The target is the CRISPR-associated endoribonuclease Cas2 from Gordonia.

Target sequence: MTARLSRLLVAYDIVDDRRRTRLANILQSFGDRIQFSVFLVDVTDAQEVRMRAKVNAEIDGRVDSVLFCRLGPTATTGSTSITYLGCRRTTTDDTDFVV

Starting minibinder sequence: SMLAFIYYALELYEFVKGNKAYEKADKENTKKVVKLARKKLGNDIPMELLLLIALGADVALIEYYVENGGKEFKIFSEEELEKVIEKAKEIYNQ

Backbone model:
């Protein structure tokens, strides 16, 4: 059996309490909560696709944000270490110039 | 780097894994620090910075626990949590 597990840290900022609870329940089927808003999961590629799909279906993409951070021995590449679902950060570092 | 800080936080988490008193204190400190961060930085805080703030509060809480002989967890003051936020901003801007 050669299925590779990837370790991901999943952090979320969900506006609605009910959606937040349902999202946490989804993530508990893939891994462990390590902090109130953060899960650590070990998943195959197929499980990751399924997890991302369930997360995407649950969130309100206009107001909720989810961050996926790939960890482990290969997490040093610049190409795919961090990915997002939902509302991309609107960054205060650049958008403060609205003033 | 943000990844280095994440790995440090995960290493420290092993000290409190499965501890219900930790979970309770972590929940309260996280709610408090996020509310404070939104007051200071606005409502559209980058998720990477929010992650660093939340993990920073965790690191501070676990370090307090270890330094106090594994006896108690505390709910941090706003002043203490402001220091957490400032350190997170330093890491974020590296």
């Amino acid at each position: 059996m050669t299925a590779r597990l990837s370790r991901l840290l999943v952090a979320y900022d969900i506006v609605d309490d009910r959606r937040r609870t349902r999202l946490a329940n989804i993530l508990q089927s893939f891994g462990d909560r390590i902090q109130f808003s953060v899960f650590l999961v070990d998943v195959t590629d197929a499980q990751e696709v399924r997890m991302r799909a369930k997360v995407n279906a649950e969130i309100d993409g206009r107001v909720d944000s989810v961050l996926f951070c790939r960890l482990g021995p290969t997490a040093t590449t610049g190409s795919t270490s961090i990915t997002y679902l939902g509302c991309r950060r609107t960054t205060t570092d650049d958008t403060d110039f609205v003033v | 780097s943000m990844l280095a800080f994440i790995y440090y936080a995960l290493e420290l988490y092993e000290f409190v894994k499965g501890n219900k008193a930790y979970e309770k204190a972590d929940k309260e400190n996280t709610k408090k620090v996020v509310k404070l961060a939104r007051k200071k930085l606005g409502n559209d805080i980058p998720m990477e910075l929010l992650l660093l703030i939340a993990l920073g509060a965790d690191v501070a809480l676990i370090e307090y626990y270890v330094e106090n002989g594994g006896k108690e967890f505390k709910i941090f003051s706003e002043e203490e949590l402001e220091k957490v936020i400032e350190k997170a901003k330093e890491i974020y801007n590296q």

All structures, and all judgments of how an edit affected binding, were computed rather than measured.

For L10→I, in the binder's first helix, the model expected binding to rise. The leucine had only grazed the target's I34, L40 and L71, whereas isoleucine settled against L40. Binder Y22 also gained a hydrogen bond to the backbone of target I34. The two side chains are equal in size, so branching nearer the backbone probably suited this hydrophobic patch. The mutant became the running best.

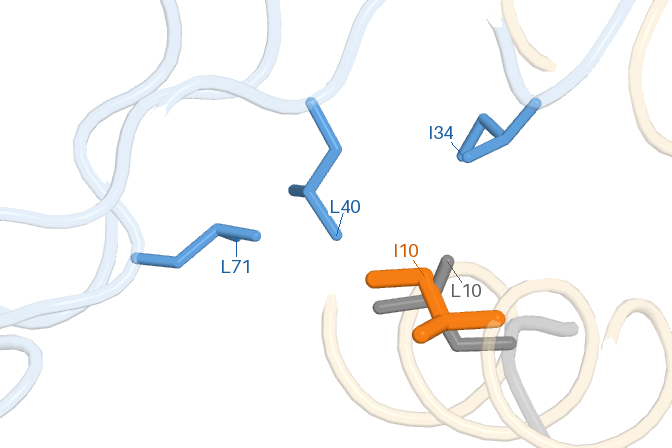
Binder edit L10→I, with the old side chain in gray, the new one in orange and target residues I34, L40 and L71 in blue. Here and below, any dashes link polar atoms that lie close in one sampled model; the text goes by what most predictions agree on, which may be fewer bonds.

The I6→V mutant, in the same helix, looked like a worse binder than the running best in the prediction. Isoleucine had reached both L9 and L71 of the target, but valine, a carbon smaller, kept only L71. The binder shifted, picking up contacts with target R89, T90 and F97 while its Y22 and D26 lost their hydrogen bonds to target I34 and Q35. I6 stayed.

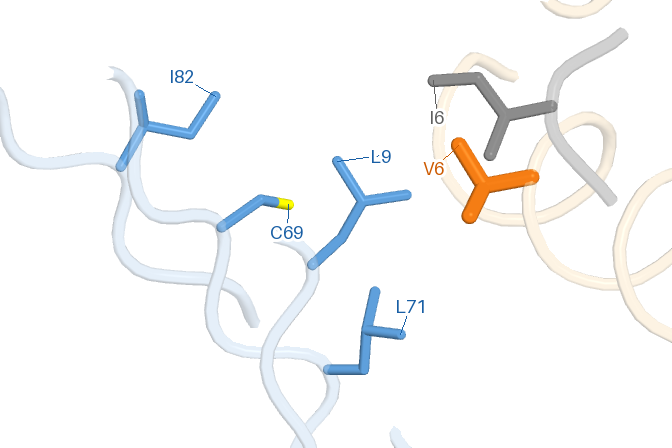
Binder edit I6→V, with target L9, C69, L71 and I82.

For this binder, L55→V in the third helix was predicted to hinder binding severely. The leucine had rested against target Q35, and with valine the model could not place the binder reliably. A shorter reach or valine's lower helix propensity may have been responsible. The edit was dropped.

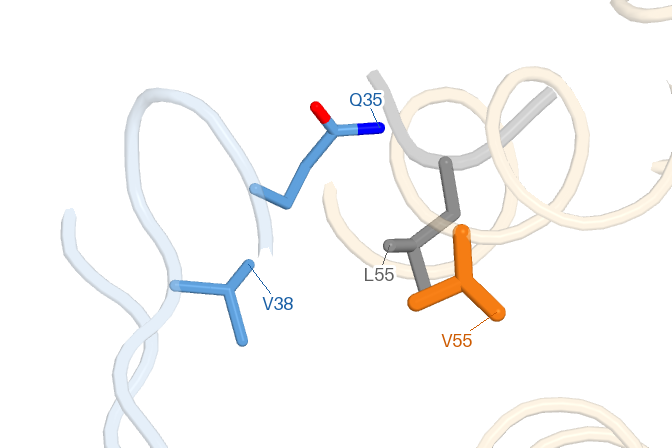
Binder edit L55→V, with target Q35 and V38.

I'd call R38→V, in the second helix, a heavy loser for predicted binding. Arginine had formed a salt bridge with target D13, and the mutant gave no trustworthy complex. A short, uncharged side chain presumably left that aspartate without a partner. The running best was unchanged.

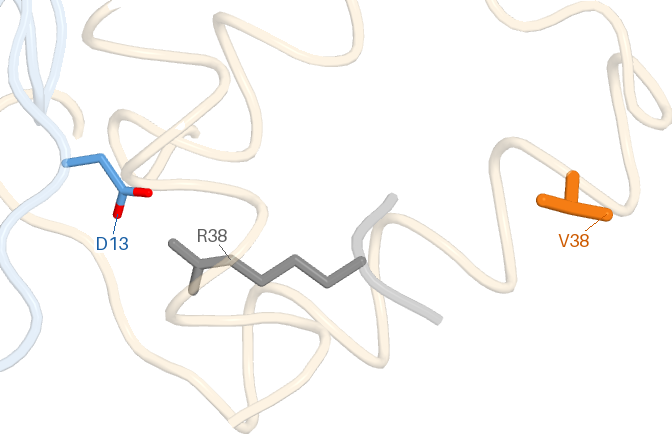
Binder edit R38→V laid onto the earlier design's pose, with target D13.

For Y13→I, in the first helix, the model expected binding to fall sharply. Tyrosine had lain against target I34 and hydrogen-bonded to the backbone of R33, and isoleucine preserved only the packing. The binder moved, and its Y22 and D26 lost their bonds to the target backbone too. Y13, which seemed to help align this region, was kept.

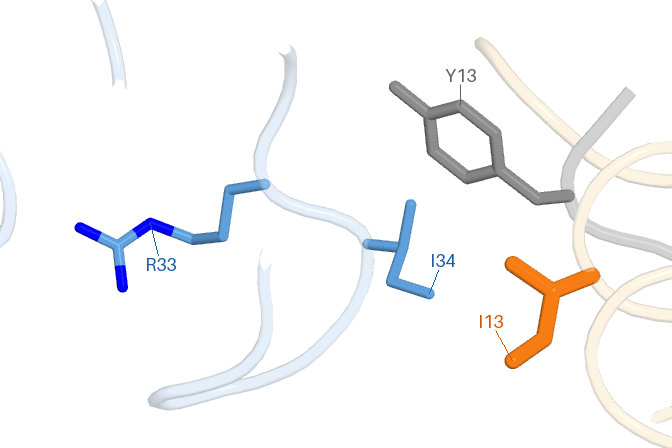
Binder edit Y13→I, with target R33 and I34.

The K27→Y mutant, in the second helix, was modelled as a far worse binder than the running best. Lysine had leaned on target F36, as its flexible hydrocarbon stem allows. A rigid ring may not have fitted there, though no dependable structure emerged to check this. K27 remained.

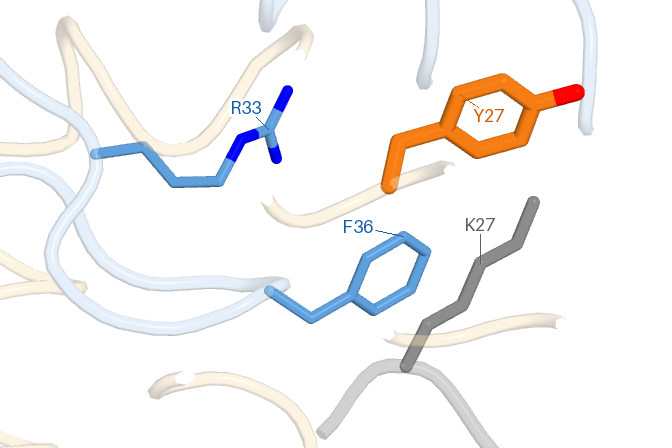
Binder edit K27→Y laid onto the earlier design's pose, with target R33 and F36.

For this binder, R38→K helped predicted binding. Lysine preserved the second helix's salt bridge to target D13, and binder Y7 gained a contact with target A75. Since both residues supply a positive charge, the contacts did not fully explain the advantage, although the smaller charged group may have fitted more easily. K38 joined I10 in the running best.

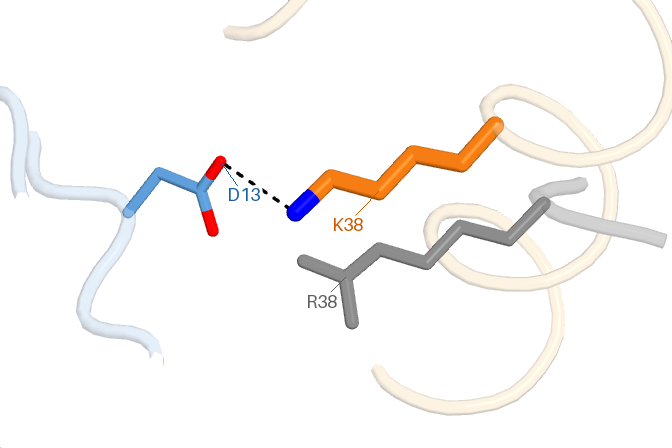
Binder edit R38→K, with target D13.

I'd call A54→H, in the third helix, a loser by a wide margin for computed binding. Histidine pressed against target Q35, which alanine had hardly reached, but binder D26 lost its own packing there. Binder Y7 and K31 also parted from target A75 and F36, respectively. The ring probably crowded the site, and the edit was set aside.

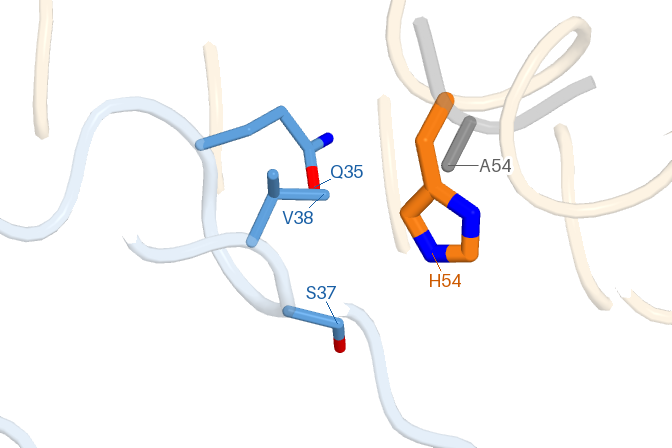
Binder edit A54→H, with target Q35, S37 and V38.

For I6→V, now tried with K38 in place, the model expected binding to fall steeply. This time both isoleucine and valine touched target L71, while binder K38 ended up near the like-charged target R89. Repulsion may have contributed, but the contacts at position 6 itself offered no explanation. Isoleucine was again retained.

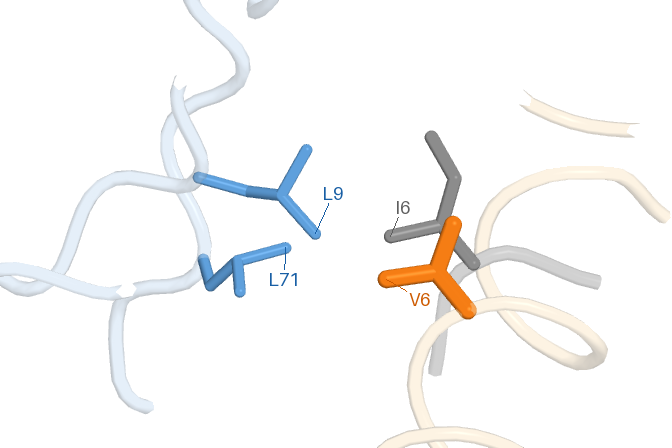
Binder edit I6→V, with target L9 and L71.

The Y22→F mutant, in the second helix, looked like a much weaker binder than the running best in the model. Removing the hydroxyl abolished the hydrogen bond to the backbone of target I34, and the remaining ring found no lasting contact. Binder D26 also stopped packing against target Q35. So small a chemical change pointed to the hydroxyl as the important feature, and Y22 stayed.

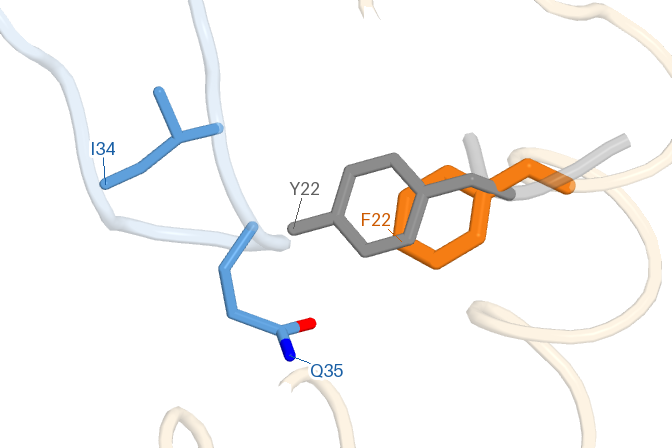
Binder edit Y22→F, with target I34 and Q35.

For this binder, Y7→M in the first helix hindered predicted binding. Tyrosine had covered target L71, T74 and A75 and hydrogen-bonded to the backbone of G72. Methionine merely brushed L71, suggesting that a flexible hydrophobic chain could not replace a broad ring with a polar tip. The edit was not kept.

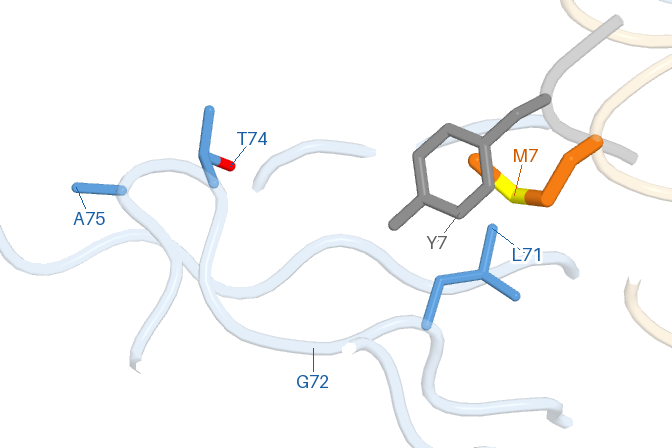
Binder edit Y7→M, with target L71, G72, T74 and A75.

I'd call Y7→E a major loser for modelled binding. Glutamate still bonded to the backbone of target G72 but gave up the packing on L71, T74 and A75. The binder changed position and, despite new contacts with target D13 and Q35, lost the hydrogen bonds made by its Y13 and Y22. Taken with the methionine mutant, this suggested that position 7 needed packing and hydrogen bonding together. Y7 remained.

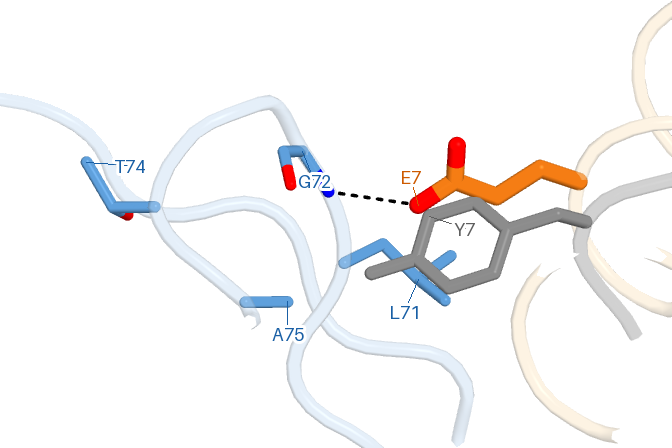
Binder edit Y7→E, with target L71, G72, T74 and A75.

For A54→N, the model expected binding to rise. Asparagine closed the gap that alanine had left between the third helix and target Q35. As with histidine, binder K31 lost touch with target F36, but here binder D26 and Y7 kept their contacts. A compact amide apparently filled the space without displacing its neighbours. N54 was carried forward with I10 and K38.

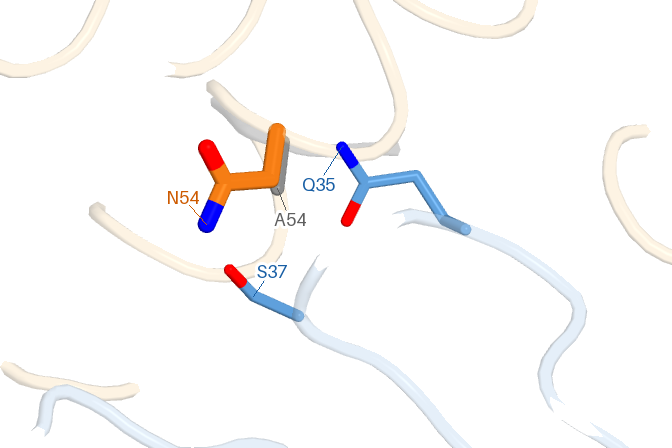
Binder edit A54→N, with target Q35 and S37.

The K38→Y mutant was predicted to be a far poorer binder than the running best. It removed the charge that had paired with target D13, and no convincing bound arrangement was found. With valine and tyrosine both faring badly here, positive charge seemed to matter more than size. K38 was kept.

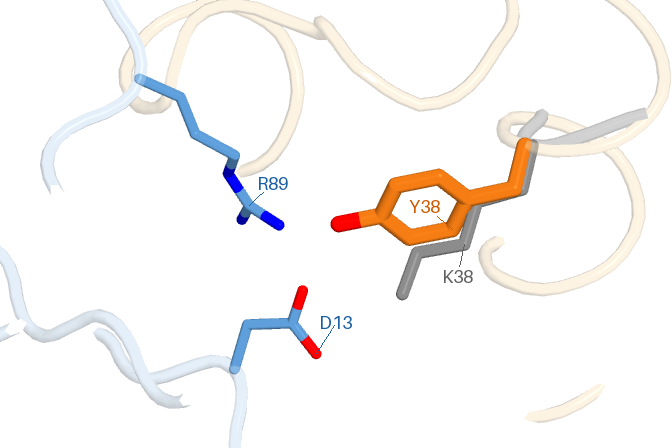
Binder edit K38→Y laid onto the earlier design's pose, with target D13 and R89.

For this binder, L3→M near the start of the first helix was computed to be about binding-neutral. Leucine had skimmed target L71 and T80. Methionine reached target C69, but binder I6 lost its contact with target L71, so gain and loss may have cancelled. The running best retained L3.

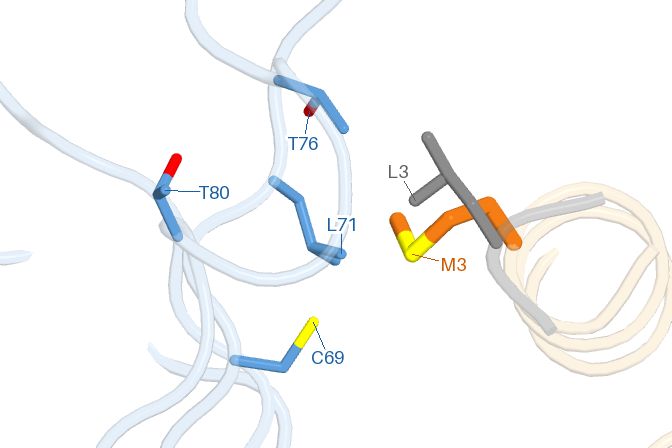
Binder edit L3→M, with target C69, L71, T76 and T80.

I'd call N93→K, in the fourth helix, neutral for predicted binding. Neither side chain made a persistent contact with the target, which probably explains why the added charge mattered so little. The edit was not adopted.

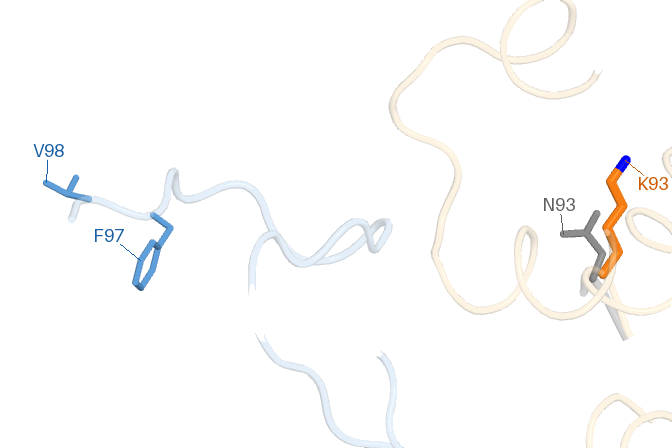
Binder edit N93→K, with target F97 and V98.

For M47→I, in the third helix, the model expected binding to fall. Methionine had nestled among target A11, Y12, S65 and L67, and isoleucine traded A11 for D13 and Y84. Binder D44 and E48 gained salt bridges to target R89 and R88, but binder K38 lost its bridge to target D13, and binder D26 its packing on target Q35. The new contacts were apparently worth less than the old ones, and M47 stayed.

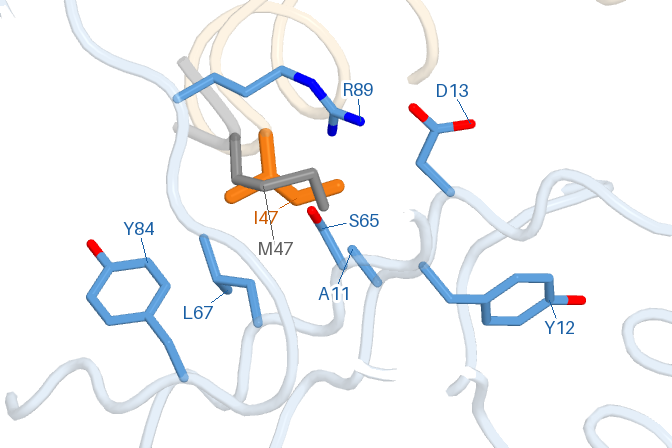
Binder edit M47→I, with target A11, Y12, D13, S65, L67, Y84 and R89.

The best design overall combined L10→I, R38→K and A54→N. It was predicted to bind far better than the start, with a confidently modelled interface.

Final sequence: SMLAFIYYAIELYEFVKGNKAYEKADKENTKKVVKLAKKKLGNDIPMELLLLINLGADVALIEYYVENGGKEFKIFSEEELEKVIEKAKEIYNQ

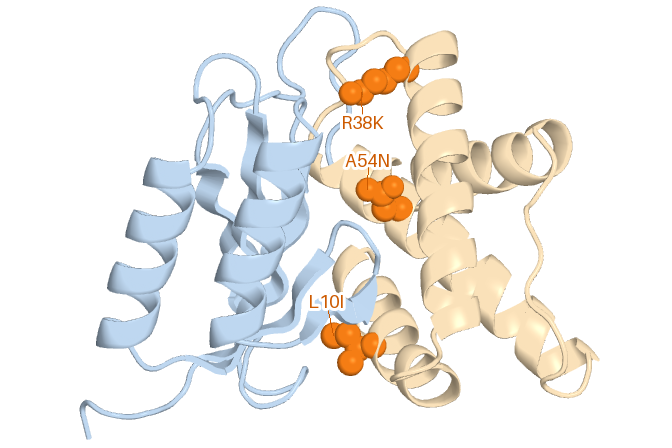
The whole final complex, with the target in pale blue, the binder in pale orange and side chains that differ from the start as orange spheres.

The predictions favor a binder that meets the target's R33 to F36 stretch with well-placed polar groups. Binder Y13, Y22 and D26 hydrogen-bond to its backbone, binder D26, T30, N54 and D58 surround target Q35, and binder K27 lies against target F36. Position 54 suits a small amide better than alanine or histidine. Opposite target D13, binder position 38 calls for a positive charge, preferably lysine.

On the target's hydrophobic strands, the predictions favor particular shapes: isoleucine at binder positions 6 and 10 against target L9, L71 and L40, tyrosine at 7 against target L71, methionine at 47 against target A11, Y12 and L67, and leucine at 55, alongside binder L51, against target V38. They argue against shortening binder I6 or L55 to valine, replacing the interface tyrosines, putting tyrosine at 27, or giving up the salt bridge to target D13 for new contacts elsewhere.